# Mutating a minibinder against a ribonuclease P protein

The target was the protein component of ribonuclease P, the enzyme that trims precursor tRNAs, from a hydrothermal vent metagenome. The sequence used may be a single domain. Its site comprised β-strands and the helices and loops beside them.

Target sequence: MLACTNSLGVPRLGMAVPKRQLKRAVDRNRIKRLTRESFRKHQTQLRGLDVVVLVRRGIMQMDNAAVFRALDKHWNLLSKKCESLFSS

Starting minibinder, 93 residues: SEEEEEASNLPIAALFLRSARRNGEPPSIQVVGGGVSEEDPDVRVMRIIAERARRYRRDAVREAVREALAEFPEPSDDAEEVGRAFIRLIAAQ

Predicted complex (target, then binder):
């Protein structure tokens, strides 16, 4: 059994920002920064979850506000799915 | 649902894992968003990892990642990045 203690009750983030999808390091770093910032702001909502985010090339068409709105939608859907399962 | 369909049109896929209790309960894994066709190799890798990880432990996840990548004749960088991100997250406990 994996026991989730107080230190593991804090949500954790993994990011897959593939070089094939975003070839420039500056673009990958921008998306990583925006994702971390959004994740940090939603920690209460995401409590008890380990999340891996995969980013695709199409994100390059989005300004920062659009990226944050998209991430917000994903966090909300994740939280709803967790609550409906009654397991977190 | 309409919200899930809207999320699937965004260039972001999110996999989340609920922390499992000790003694090897399988992870509870959900995949949301990101143009998630089952034919997308990165989404397939995420779902295979979710289906094949028998325990929420690094060794079991590593095995599931290896099996998922073996299903592709030429696994993509995206699939390898997903696997590495997953293993890294588990190992950071």
């Amino acid at each position: 059994m994996l026991a989730c203690t107080n230190s593991l009750g804090v949500p954790r983030l993994g990011m897959a920002v593939p070089k094939r999808q975003l070839k420039r390091a500056v673009d990958r770093n921008r998306i990583k920064r925006l994702t971390r910032e959004s994740f940090r702001k939603h920690q209460t909502q995401l409590r008890g979850l380990d999340v891996v985010v995969l980013v695709r090339r199409g994100i390059m068409q989005m300004d920062n506000a659009a990226v944050f709105r998209a991430l917000d939608k994903h966090w909300n859907l994740l939280s709803k799915k967790c609550e409906s399962l009654f397991s977190s | 649902s309409e919200e899930e369909e809207e999320a699937s049109n965004l260039p972001i896929a999110a996999l989340f894992l609920r922390s499992a209790r000790r003694n090897g309960e399988p992870p509870s894994i959900q995949v949301v968003g990101g143009g998630v066709s089952e034919e997308d190799p990165d989404v397939r890798v995420m779902r295979i990892i979710a289906e094949r990880a028998r325990r929420y432990r690094r060794d079991a996840v590593r095995e599931a990642v290896r099996e998922a990548l073996a299903e592709f004749p030429e696994p993509s960088d995206d699939a390898e990045e997903v696997g590495r991100a997953f293993i890294r997250l588990i190992a950071a406990q």

All structures and binding changes came from a computational model, and none was measured. Each variant was made from the best design so far, called the working design, and compared with it. Residues belong to the binder unless marked as the target's.

## 1. A13V, L15N, R21F

The predicted effect of A13V and L15N in strand 1, with R21F in helix 2, was negative. Neither this variant nor the start could be placed reliably on the target, so contacts offered no explanation. The start remained the working design.

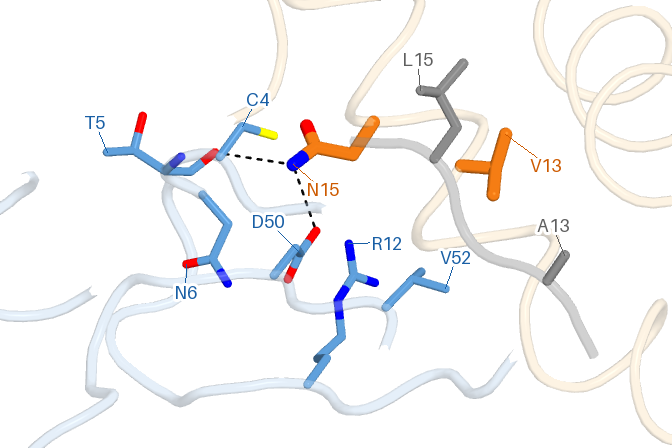
L15N and A13V near target Asn6, Asp50 and Val52, with the old binder laid onto the new pose (old side chains gray, new ones orange, target residues blue). In every panel, a dashed line is a polar contact in that particular model; some don't hold up in repeat predictions, and the text doesn't count them.

## 2. L17V

L17V, in helix 2, was superior by the score and was carried forward. A defined binding mode appeared, with a backbone hydrogen bond between Val17 and target Asp50. The smaller, β-branched valine may have favored the extended backbone that such pairing needs.

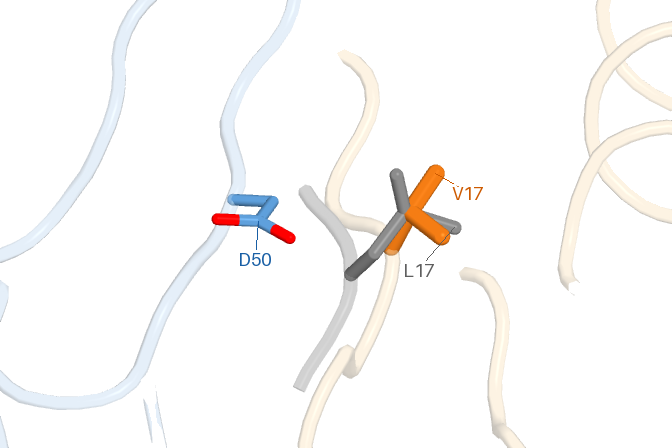
L17V beside target Asp50.

## 3. E3G, S19P, Y56K

Together, E3G, S19P and Y56K were expected to reduce affinity and were dropped. Glu3 in helix 1 had formed a salt bridge with target Lys80, Ser19 had hydrogen-bonded to target Asn6 and Asp50, and loop residue Tyr56 had bonded to the same aspartate. Placement became uncertain again, perhaps through these losses or because proline disturbed helix 2.

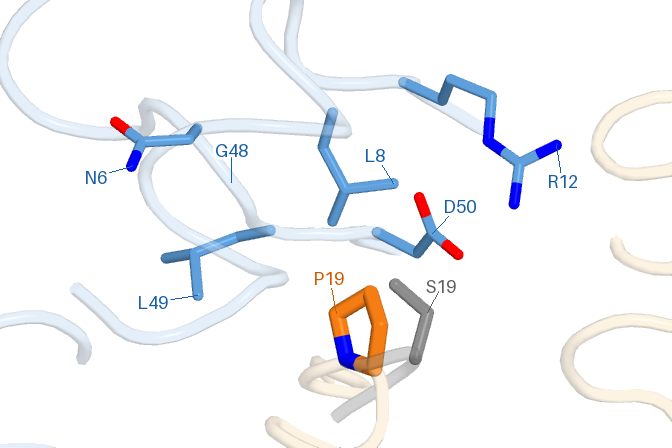
S19P near target Asn6 and Asp50.

## 4. P11I, F16D, G34E

P11I and F16D in strand 1, with G34E in a loop, had a strongly positive predicted effect and entered the working design. The binder shifted, and position 11 changed its backbone partner from target Arg56 to Leu54. Asp16 stayed against target Leu49 and Cys82 while exchanging Leu78 for Phe86, and Glu34 gained a backbone hydrogen bond to target His74.

Helix 1 lost its salt bridges to target lysines, but Ser8 and Asn9 now bonded to target Arg56. Replacing proline frees a backbone NH and plausibly improved strand pairing, although no mutation was tested alone.

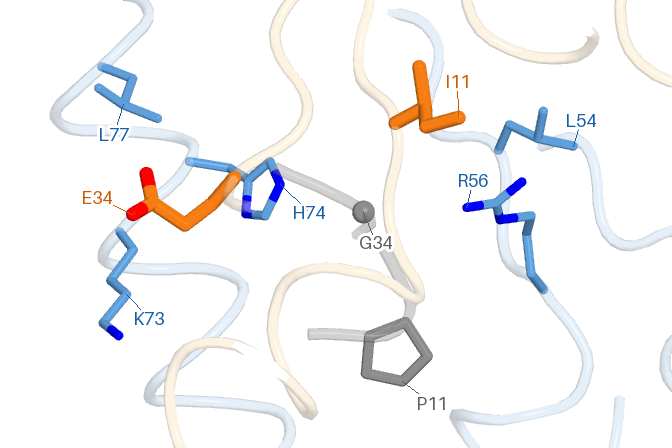
P11I and G34E near target Leu54, Arg56 and His74, with the old binder laid onto the new pose.

## 5. A13G, A14S, V36M

The variant with A13G, A14S and V36M was far inferior by the score and was discarded. Ala13 had paired with the backbone of target Val52, Ala14 had rested on target Leu78, and loop residue Val36 had grazed target Arg56. No reliable placement survived, possibly because glycine loosened strand 1 and serine suited the leucine poorly.

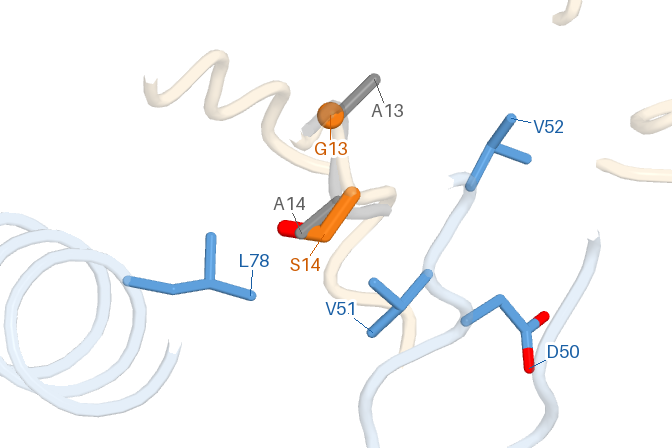
A14S and A13G near target Val52 and Leu78.

## 6. P26G

P26G had a negative predicted effect and was not kept. Neither residue at this loop position contacted the target consistently, yet Asp16 lost target Cys82 and Ala85 lost target Gly14. Proline's rigidity may have supported the interface from a distance.

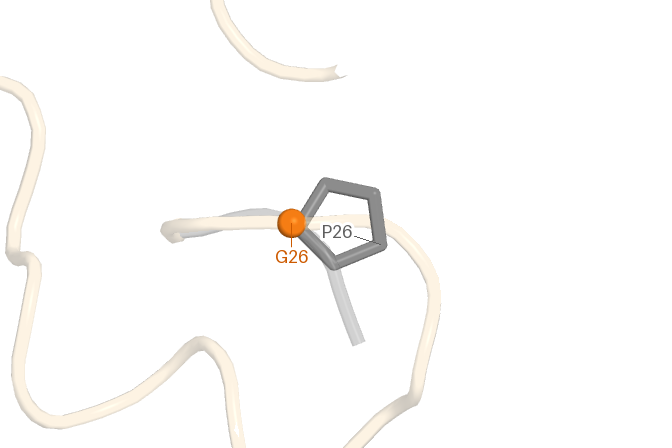
P26G, with no target residue close enough to draw.

## 7. I11V, D16Y, A85W

Combining I11V, D16Y and A85W was expected to reduce affinity sharply, so the working design stood. Ile11 had lain against target Leu54, Asp16 against target Leu49, Cys82 and Phe86, and Ala85 of helix 5 against target Gly14, Met15 and Val52. The variant had no dependable binding mode. Tryptophan may have been too large for alanine's space, though its effect was not isolated.

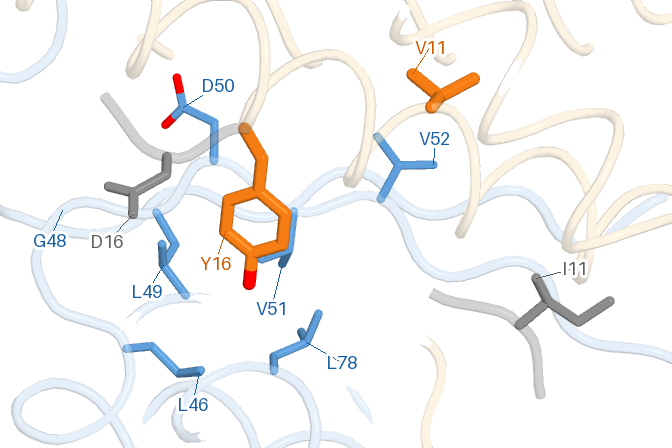
D16Y and I11V, laid onto the earlier design's pose, with target Leu49, Val52 and Leu78.

## 8. V17R

By the score, V17R was inferior, and valine stayed. Arginine preserved the backbone bond to target Gly48, packed against target Leu8 and formed a salt bridge with target Asp50. However, Tyr56 lost its hydrogen bond to that aspartate, suggesting that the new charge displaced a useful partner.

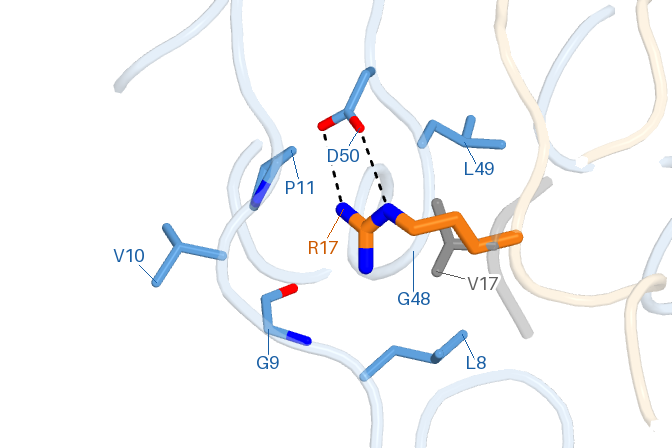
V17R near target Leu8, Gly48 and Asp50.

## 9. E6F, S19Y, E81S

The predicted effect of E6F, S19Y and E81S was strongly negative, and none was retained. Phe6 still met target Met62, Ser81 still met target Ala16 and Pro18, and Tyr19 gained packing against target Phe86. Glu34 traded its bond to target His74 for a salt bridge with target Lys73, and Asp16 lost target Cys82. These modest changes did not readily explain so large a decline.

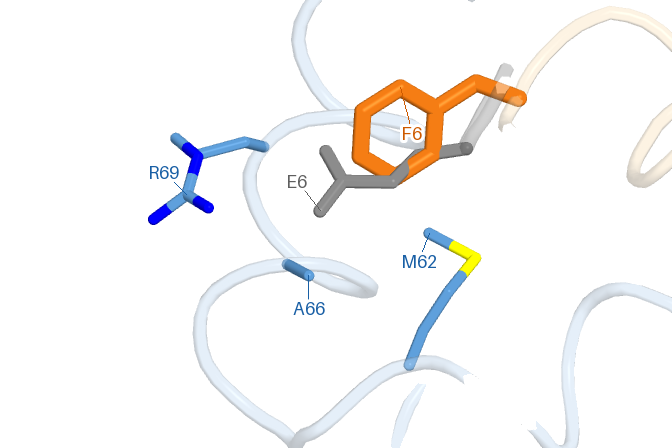
E6F near target Met62, Ala66 and Arg69.

## 10. E2L, A20R, V43F

E2L, A20R and V43F, in helices 1, 2 and 3, were expected to enhance affinity and were adopted. None of these positions held a lasting target contact before or after, but Asp42 gained packing against target Arg56. The benefit was probably indirect and could not be assigned to one mutation.

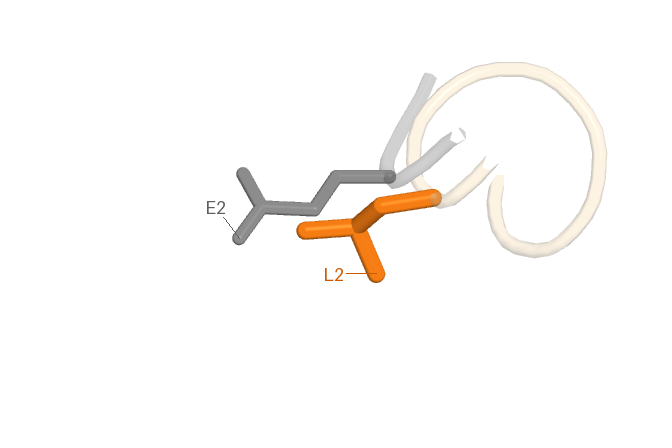
E2L, with no target residue within drawing distance.

## 11. L89Q

L89Q alone, in helix 5, was far inferior by the score and was rejected. Glutamine kept leucine's contacts with target Arg12 and Asp50 and added hydrogen bonds to the target backbone at Arg12, Gly14 and Val51. Meanwhile, Tyr56 lost its bond to target Asp50. That loss and the cost of stripping water from an amide may have outweighed the new bonds.

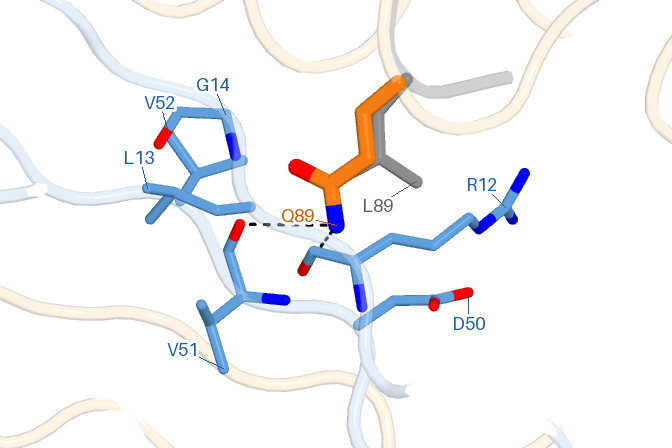
L89Q among target Arg12, Gly14, Asp50 and Val51.

## 12. D16L, S37E, D78V

The predicted effect of D16L, S37E and D78V was about neutral, leaving the working design unchanged. Leu16 reached beyond target Leu49 to Cys82, Leu85 and Phe86. Val78 kept packing against target Pro18 and Leu54 but lost aspartate's hydrogen bond to target Gln21, while position 37 stayed off the interface. Gains and losses may have cancelled.

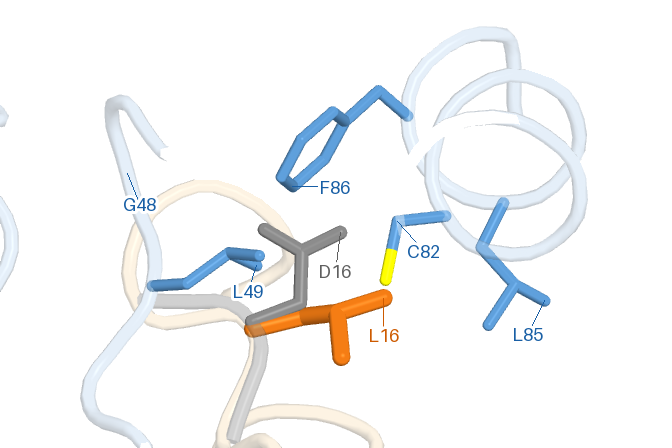
D16L near target Leu49, Cys82, Leu85 and Phe86.

## 13. N9D, R18I, G33N

N9D, R18I and G33N were expected to reduce affinity greatly and were set aside. Asp9 lacked asparagine's hydrogen bond to the backbone of target Gly58, and Ile18 lacked arginine's to the backbone of target Cys82. Position 33 remained marginal. Neither aspartate nor isoleucine has a side-chain donor, a plausible reason for the decline.

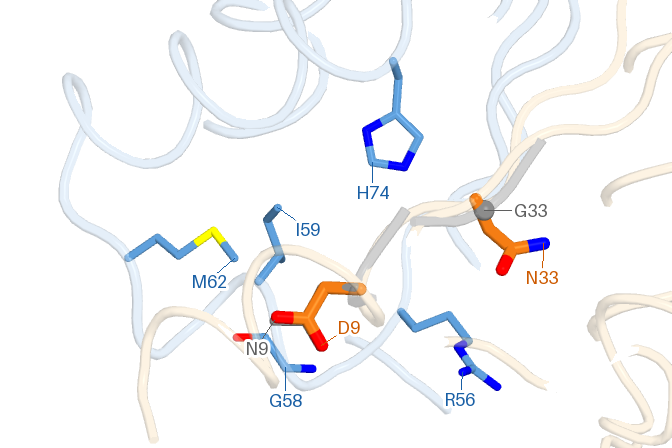
N9D and G33N with target Arg56, Gly58 and His74.

## 14. S8L, R18V, E81R

With S8L, R18V and E81R, the predicted effect was strongly negative, and the variant was dropped. Ser8 had bonded to target Arg56, Arg18 had bonded to target Cys82, and Glu81 had packed against target Ala16 and Pro18. The binder could no longer be placed with confidence. Losing the Arg18 donor, or bringing Arg81 toward a basic target loop, may have contributed.

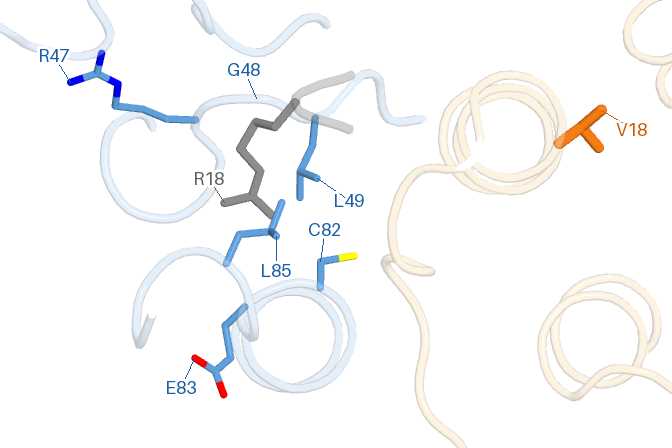
R18V, laid onto the earlier design's pose, near target Gly48 and Cys82.

## 15. I12L

I12L, in strand 1, was about equal by the score, and isoleucine was retained. Leucine kept the packing against target Val53, His74, Trp75 and Leu78 and added Val51. This largely hydrophobic pocket appeared to accept either isomer.

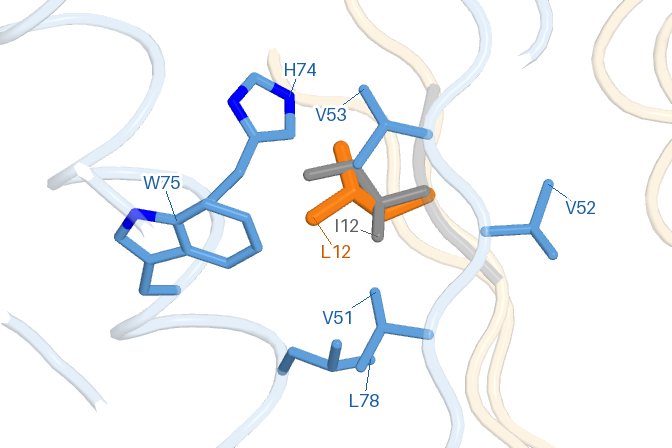
I12L among target Val51, Val53, His74, Trp75 and Leu78.

## 16. V17N, E34L, D77T

V17N, E34L and D77T made a variant far inferior by the score, which was not kept. The binder adopted a different pose, in which position 17 lost target Gly48 and position 77 lost target Arg20. Whereas Glu34 had met target Lys73 and His74, Leu34 lay against target Ile31, Val55, Ile59 and Leu71. A hydrophobic loop residue may have encouraged this competing arrangement.

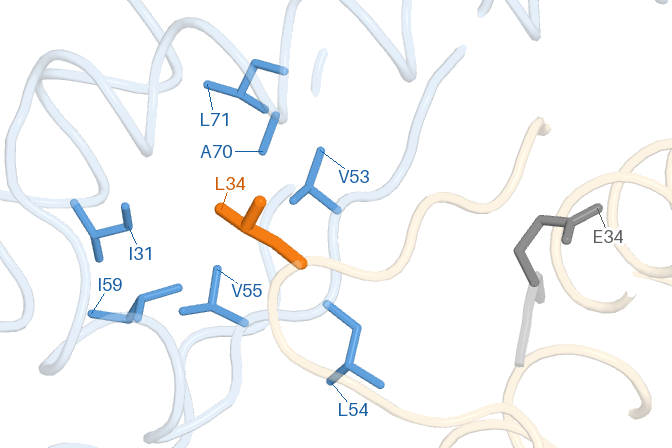
E34L near target Ile31, Val55, Ile59 and Leu71, with the old binder laid onto the new pose.

## 17. A7I, D16E, Q30K

A7I, D16E and Q30K were expected to reduce affinity markedly and were discarded. Ile7 lost alanine's faint contact with target Ala70, Lys73 and His74. Glu16 added target Phe86 to Leu49, and Lys30 in strand 2 added target Leu85 to Lys81 and Cys82. Repulsion between the lysines was possible, but the contacts gave no clear cause.

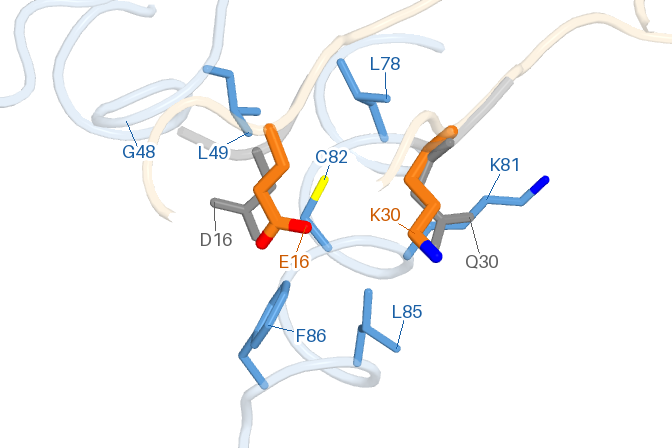
D16E and Q30K near target Leu49, Lys81, Leu85 and Phe86.

## 18. E6D, V82A, A92K

For E6D, V82A and A92K, the predicted effect was negative, and the working design stood. Asp6 no longer reached target Met62, while Ala82 lost target Leu54 and only brushed target Ala16. Position 92 still grazed target Arg12. The shorter side chains probably cost more than a new salt bridge between Asp78 and target Arg20 returned.

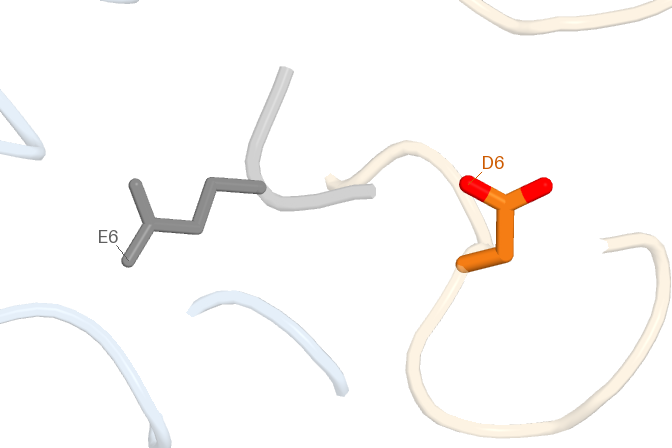
E6D, with the old binder laid onto the new pose and no target residue near enough to draw.

## 19. Y56Q, D77E, L89W

The combination of Y56Q, D77E and L89W was far inferior by the score and was rejected. Gln56 lost the hydrogen bond to target Asp50, although Glu77 gained a salt bridge with target Arg20. Trp89 spread onto target Gly14 and Val52, while Ala85 lost target Met15 and Val52, suggesting that the large ring displaced helix 5.

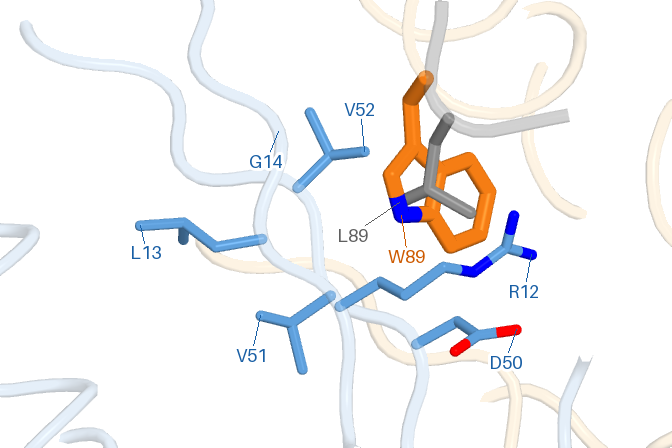
L89W near target Arg12, Gly14, Asp50 and Val52.

## The resulting design

Variant 10 was the best overall, far superior to the start by the score and with a confidently predicted interface. It carried E2L, P11I, F16D, L17V, A20R, G34E and V43F.

Final sequence: SLEEEEASNLIIAALDVRSRRRNGEPPSIQVVGEGVSEEDPDFRVMRIIAERARRYRRDAVREAVREALAEFPEPSDDAEEVGRAFIRLIAAQ

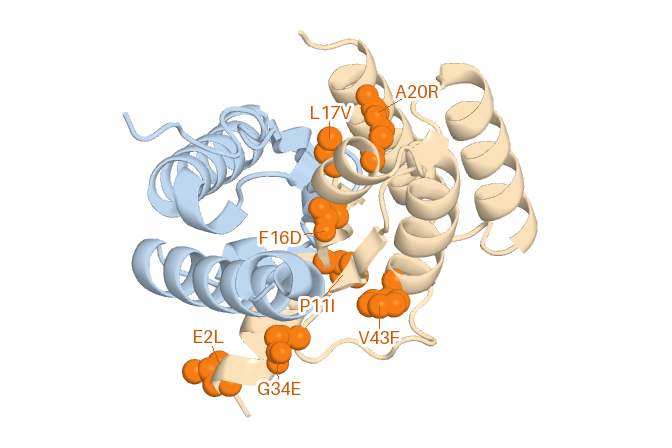
The final complex, with the target pale blue, the binder pale orange and side chains that differ from the start as orange spheres.

## What this target wants from a binder

The predictions favored backbone pairing, with binder positions 9, 11, 13, 15 and 17 running along target Arg56, Leu54, Val52, Asp50 and Gly48. Valine was preferred at 17, and isoleucine at 11 was part of the largest gain. Between them, nonpolar Leu10, isoleucine or leucine at 12, and Ala14 covered the target helix around His74 and Leu78.

Helix 5 supplied another packing surface, where the predictions favored valine at 82, a small residue at 85 and leucine at 89. Around this core, the best design had hydrogen-bond donors at 9, 18 and 56, a polar residue at 34, and Asp40 and Asp42 facing target Arg56. Many of these preferences were inferred from grouped mutations.

The predictions argued against glycine in the pairing strand or at 26, bulky residues at 85 or 89, and glutamine at 89. Extra hydrogen bonds or salt bridges brought no net predicted benefit when existing packing, or the bond from Tyr56 to target Asp50, was lost without better strand pairing in return.